The target is a Knr4/Smi1-like domain-containing protein from Crossiella, and the sequence used here may be just one domain of it. Its site combines residues from strands, loops and a C-terminal helix, and the binder is a helical miniprotein of 90 residues.

Target sequence: MTTWNADHIRATLTAAAAKDPAGDYTLHPVLSEAAVAGFEAQHGITLPEDYRTFLLQVGNGGAGPDYGVHPLGETEPSPGGTLEIAEIGCDHYHHLVLTGPSRGRIWLDPNSGAGSAANFHDWYLTWLAAL

Starting binder: SEEEREVAEKIAEKLKEGDPLPFIIFLHQNPPEEAEGVIREVFEELKAAGSREALKRQLEALGARGKKAPPKYREFYQRLYAEFSELAAQ

Structure prediction before any mutation:
């Protein structure tokens, strides 16, 4: 079970905002359990636990790597079992793997499976530590 | 090194084909301290080949990193973007 230190994350983002006023370090409000479960039921999926708990404990997207974490539902799960969770730029995205043996990984290329992180938790905290 | 040259050749070939994704992946997987040699080799290969559209794609990827990489790394990408933009104009 992934447990997030939301107070630490928010404090780190506040400090980063003071150092980089041109950046966007705002998190959206957390989702309710009902909202997350509704999305899962609508699409017939179960979100990887670390991403799911991020939405419930930390925020429904906002501040994050590159152009930030998409709010849940801004993009739809692909037929291939991935979800675009953040824009890199140049029309490319970070993809969260929802199904299969790589479930929970963050991919940069869903065709090859070339990845940037073992899971959402490590992906987000690696970025946070670099602020 | 020979390994850096081989990686750079593969990335440059993909950029010439219109595919920046291997370069974008490389930038995300390698910290600036380890990436600079490959980035420069890709630029030199594309410039020597006269591959103006591929150079543009490389510059676009570096520009995106200069805007959105973690703050402590942005100056590195911004410096290379500026240097390569000037050299590519010549």

All structures and outcomes here are computed predictions, and none is measured in an assay.

At the start, the binder's helix 2 lies across the target's strands, meeting I88, H92, L108, D109, A114 and G115. Binder helix 4 meets the target loop at D66 and Y67, while helix 5 and the loop before it reach target D20, A130 and L131. Each variant is made from the incumbent, the best design so far, and compared with it. Substitutions always refer to the binder.

## Variant 1: positions 21 and 67

For the L21→Q/K67→F variant, the predicted binding affinity declines sharply. In the incumbent, L21 of helix 2 rests against target H92 and D109, while K67 of helix 4 has no stable partner on the target. The variant cannot be placed with confidence, so its contacts are unknown. A polar amide may be a poor replacement for leucine's hydrocarbon surface, although F67 could also contribute.

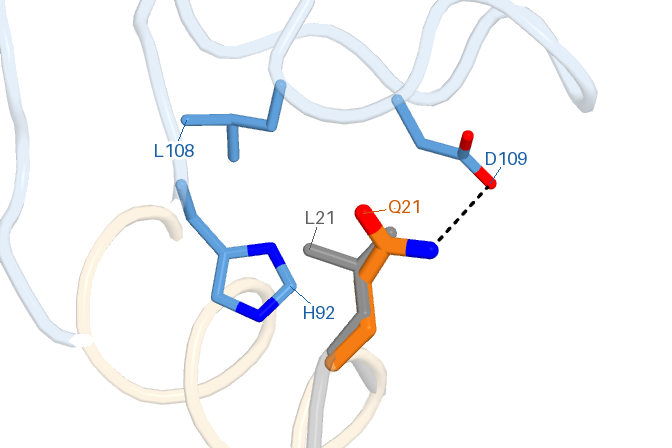
L21→Q beside target H92, L108 and D109, with the old side chain in gray, the new one in orange and target residues in blue. Throughout, dashed lines are the polar contacts of just the one model drawn; the text counts only contacts that most of the models share.

## Variant 2: positions 28 and 70

The H28→L/P70→I variant's predicted binding falls far short of the incumbent's. Binder H28 hydrogen-bonds to target D66 and packs against L108, and binder P70, in a loop, lies on target A130. No reliable binding mode emerges for the variant. Leucine cannot supply histidine's hydrogen bond, a plausible cause that cannot be separated from the loop change.

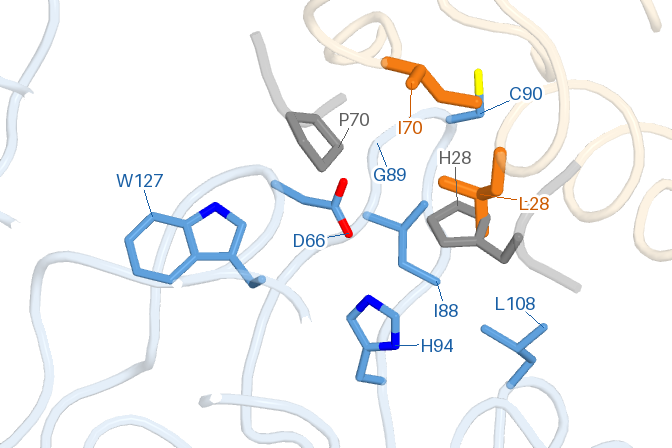
H28→L/P70→I, with target residues including D66, I88, L108 and W127.

## Variant 3: positions 24 and 81

Predicted binding with I24→L/Y81→F improves. In helix 2, I24 contacts target I88 and H92; L24 keeps both and adds C90. Leucine branches farther from the backbone, which may let it fill this largely nonpolar patch better. Binder position 81, in helix 5, has no lasting target contact with either ring, though an indirect contribution is possible. Both substitutions are carried forward.

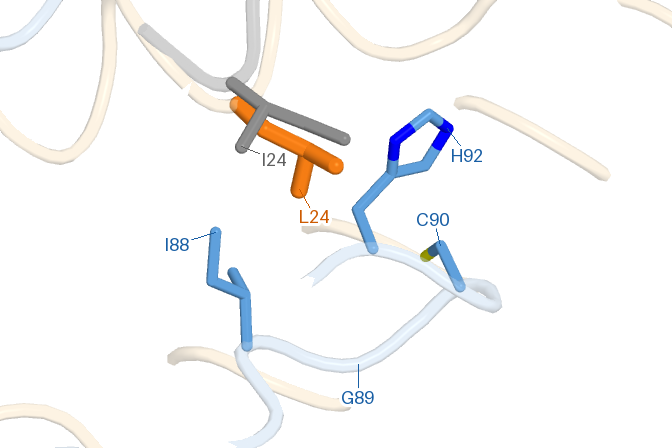
I24→L among target I88, G89, C90 and H92.

## Variant 4: positions 65 and 71

For the R65→A/P71→I variant, the modelled affinity drops steeply. R65 in binder helix 4 forms a salt bridge with target D66, and alanine leaves nothing in its place. In helix 5, P71 lies against target L131, whereas I71 meets D20 instead. Losing a charge pair and putting hydrocarbon beside a carboxylate could both be costly.

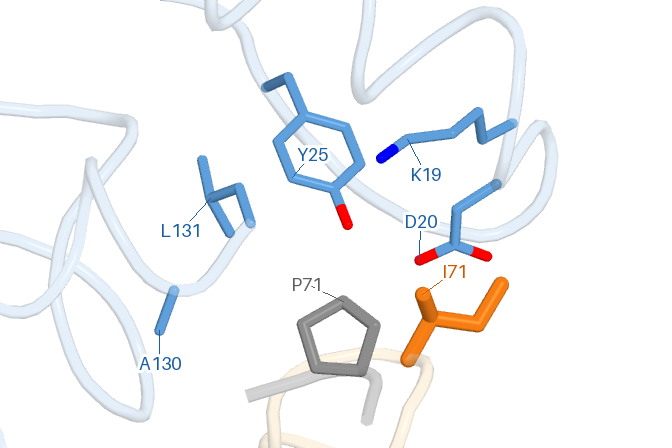
P71→I near target D20, Y25, A130 and L131.

## Variant 5: positions 21 and 67

The L21→I/K67→R variant greatly underperforms the incumbent in predicted binding. Binder I21 retains leucine's partners, target H92 and D109. Binder R67 now grazes target Y67, and binder I25 picks up target A114. These contacts do not explain the loss, though isoleucine's branching close to the backbone may fit less well.

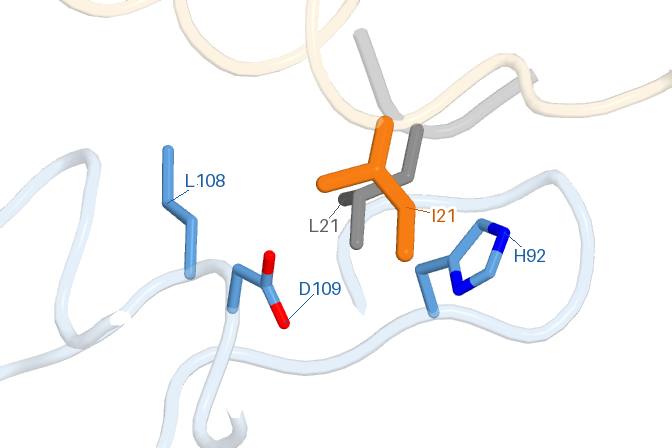
L21→I beside target H92, L108 and D109.

## Variant 6: positions 49 and 54

Computed binding with A49→E/A54→G improves. Neither position, in binder helices 3 and 4 respectively, holds a steady contact with the target before or after. Any benefit is presumably indirect, perhaps through the binder's fold or surface charge. Both substitutions join the incumbent.

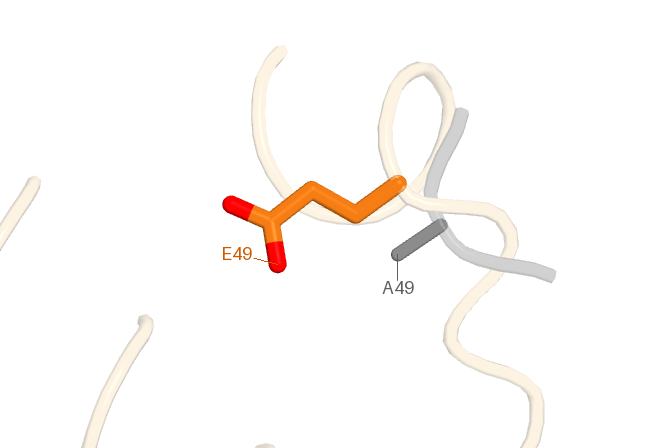
A49→E, with no target residue close enough to be drawn.

## Variant 7: positions 19 and 61

For the D19→N/A61→I variant, the predicted affinity declines greatly. Binder D19, in a loop, brushes target H92, and asparagine loses that touch. In helix 4, I61 only skims target C90, just as A61 does, while binder L24 loses its packing against C90. The larger side chain thus adds no firm contact and may disturb a neighbouring one.

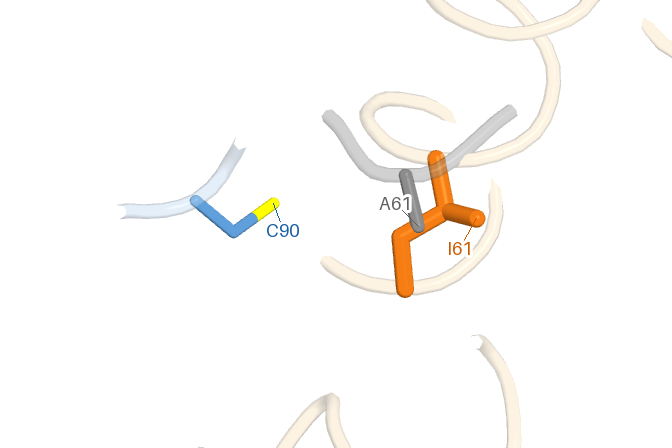
A61→I near target C90.

## Variant 8: positions 17 and 29

The E17→S/Q29→L variant's modelled binding underperforms the incumbent's. Position 17, in binder helix 1, has no regular target contact either way. In helix 2, both Q29 and L29 touch target G115 only lightly. Glutamine can hydrogen-bond to that glycine's backbone, as it does in the starting design, and leucine cannot, but the contacts here show no clear cause.

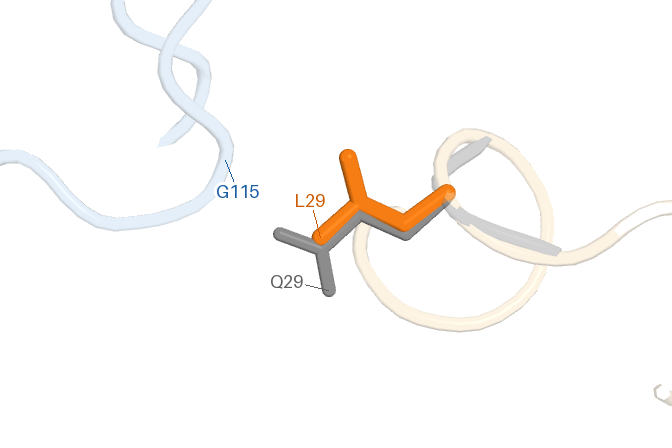
Q29→L near target G115.

## Variant 9: positions 21 and 61

Predicted binding with L21→V/A61→G worsens greatly. Binder V21 still meets target H92 and D109, and G61 stays at the fringe of target C90, but binder L24 again loses C90. Valine offers less packing surface than leucine, and glycine can loosen a helix, so either might unsettle the fit.

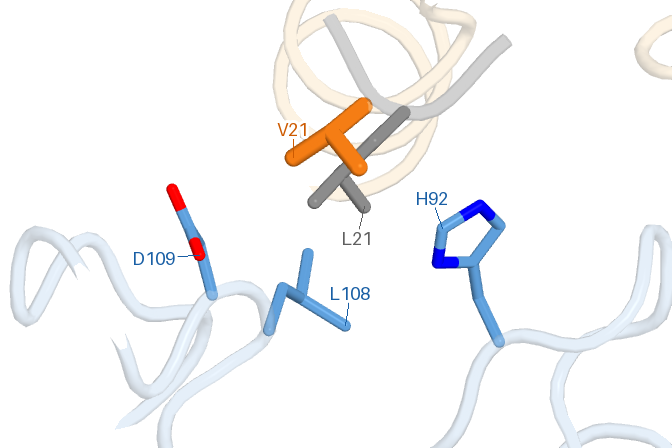
L21→V beside target H92, L108 and D109.

## Variant 10: positions 21 and 74

For the L21→K/R74→F variant, the computed affinity falls sharply. The substitutions replace L21's nonpolar contact with target H92 and D109 and remove the charge that pairs R74, in binder helix 5, with target D20. The variant's placement is too uncertain to read contacts from. Lysine might in principle pair with D109, but nothing here suggests that it makes up for those changes.

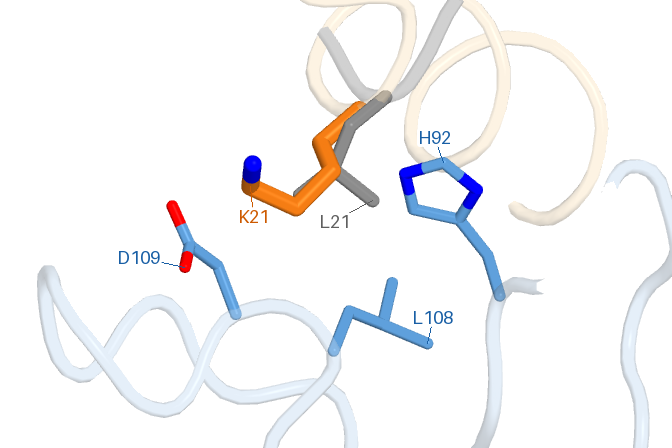
L21→K beside target H92, L108 and D109.

## Variant 11: positions 25 and 67

The I25→W/K67→V variant's predicted binding trails the incumbent's by a wide margin. In the incumbent, I25 of helix 2 sits on target L108, and binder K67 just reaches target Y67. The variant finds no dependable position on the target. Tryptophan may be too bulky here, and valine's poor helix propensity could add to the problem.

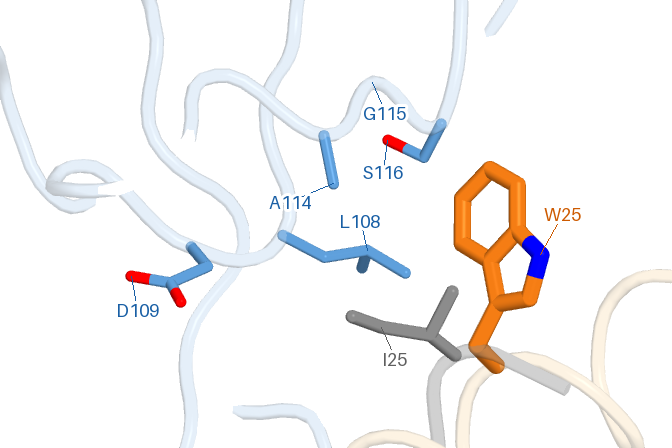
I25→W near target L108, D109, A114, G115 and S116.

## Variant 12: positions 29 and 64

Modelled binding with Q29→H/A64→L worsens severely. Binder Q29 lies at the edge of target G115, and A64, in helix 4, lightly touches target Y67, I88 and G89. The variant's arrangement on the target is unresolved. Alanine is already within reach of that surface, so leucine may lack room.

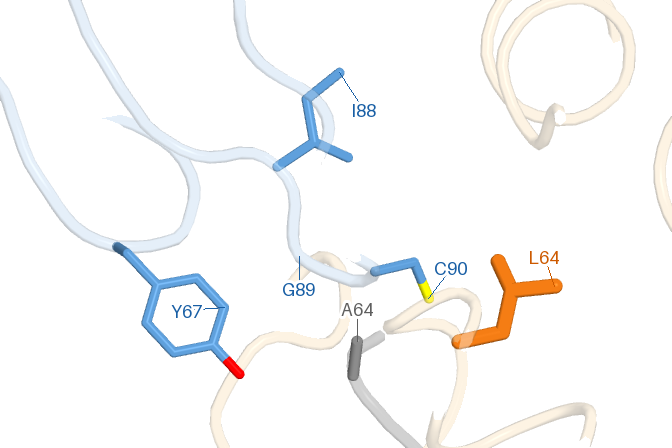
A64→L near target Y67, I88, G89 and C90, with the variant laid onto the earlier design's pose.

## Variant 13: positions 29 and 61

For the Q29→H/A61→Y variant, the predicted affinity declines steeply. Both residues trade faint contacts for firmer ones: binder H29 hydrogen-bonds to the backbone of target G115 and packs against S116, and Y61 lies on target I88 and C90. Binder L24, however, loses both I88 and C90, suggesting that tyrosine displaces it. All the replacements tried for A61, large or small, coincide with L24 losing C90, so alanine may be the size that supports this packing.

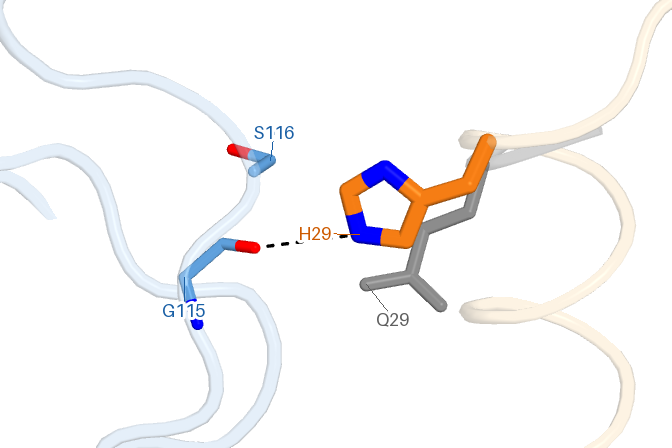
Q29→H beside target G115 and S116.

## Variant 14: positions 70 and 73

The P70→L/Y73→D variant's predicted binding outperforms the incumbent's. Binder L70 keeps proline's contact with target A130, while binder K72 loses its own. Position 73, in helix 5, makes no persistent target contact as either residue. The contacts leave the gain unexplained; leucine may free the loop, or aspartate may suit the start of the helix. Isoleucine at 70 appeared only alongside H28→L, so it offers no clean comparison. Both substitutions are kept.

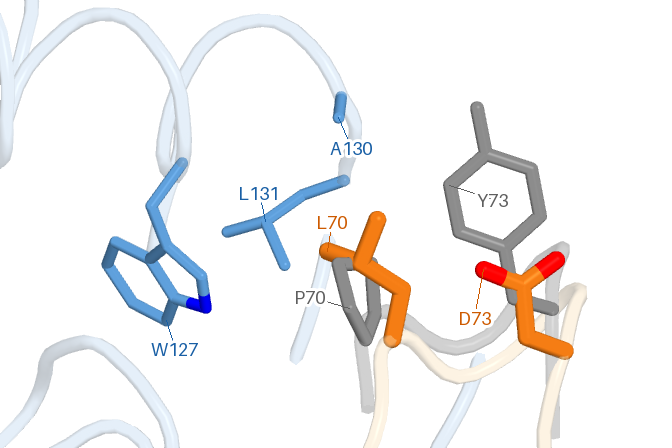
P70→L/Y73→D near target W127, A130 and L131.

## Variant 15: positions 25 and 68

Computed binding with I25→W/K68→M worsens greatly. Binder W25 keeps isoleucine's contact with target L108. In helix 4, M68 retains lysine's partners, target D66 and Y67, and adds I88. Elsewhere, binder L21 gains target L108 and binder P71 gains target D20, but binder H28 loses L108. Tryptophan's bulk may shift helix 2, and methionine removes a positive charge beside the acidic D66.

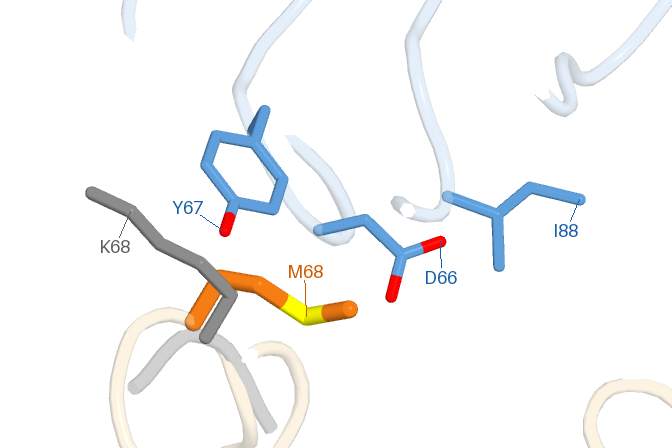
K68→M beside target D66, Y67 and I88.

## Variant 16: positions 21 and 25

The L21→F/I25→L variant is predicted to bind far more weakly than the incumbent. Binder F21 keeps target H92 and D109 and adds L108, while binder L25 keeps target L108 and adds A114. The extra contacts do not account for the result. One inference is that this face of helix 2 needs particular shapes more than added hydrophobic bulk.

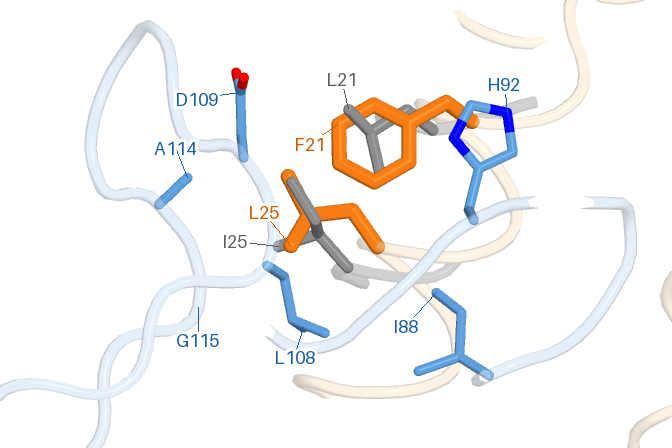
L21→F/I25→L near target H92, L108, D109 and A114.

## What the target asks of a binder

The best design is variant 14, which carries I24→L/A49→E/A54→G/P70→L/Y73→D/Y81→F. Its interface is modelled with confidence, and its predicted binding is far better than the starting design's.

Final binder: SEEEREVAEKIAEKLKEGDPLPFLIFLHQNPPEEAEGVIREVFEELKAEGSREGLKRQLEALGARGKKALPKDREFYQRLFAEFSELAAQ

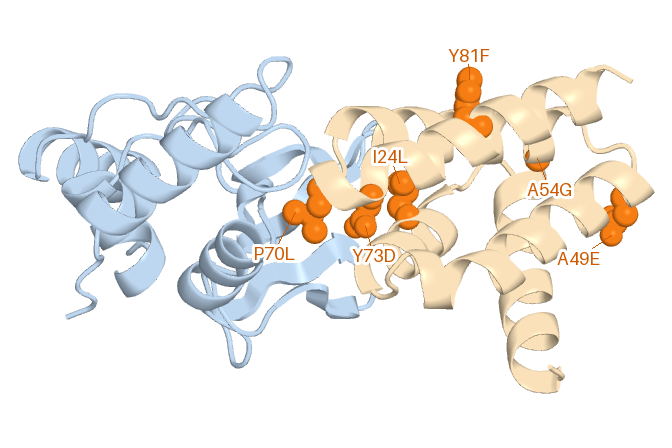
The final complex, with the target in pale blue, the binder in pale orange and side chains that differ from the start as orange spheres.

Because substitutions come in pairs, preferences at single positions remain inferences. The predictions favor medium-sized aliphatic side chains along binder helix 2: L21 on target H92 and D109, L24 on I88, C90 and H92, and I25 on L108. Binder P20 also rests on target H92, and binder L70 covers target A130.

Around this core, they favor polar residues matched to the target's acids and backbone. Binder H28 hydrogen-bonds to target D66 while packing against I88 and L108, and binder Q29 hydrogen-bonds to the backbone of target G115. Binder R65 and R74 form salt bridges with target D66 and D20 respectively, and binder K68 lies along target D66 and Y67.

The predictions argue against replacing binder L21, even with close relatives, against tryptophan at 25, and against stripping the polar groups that face target D66 and D20. They favor keeping alanine at binder positions 61 and 64, and avoiding new contacts that come at the expense of L24's packing.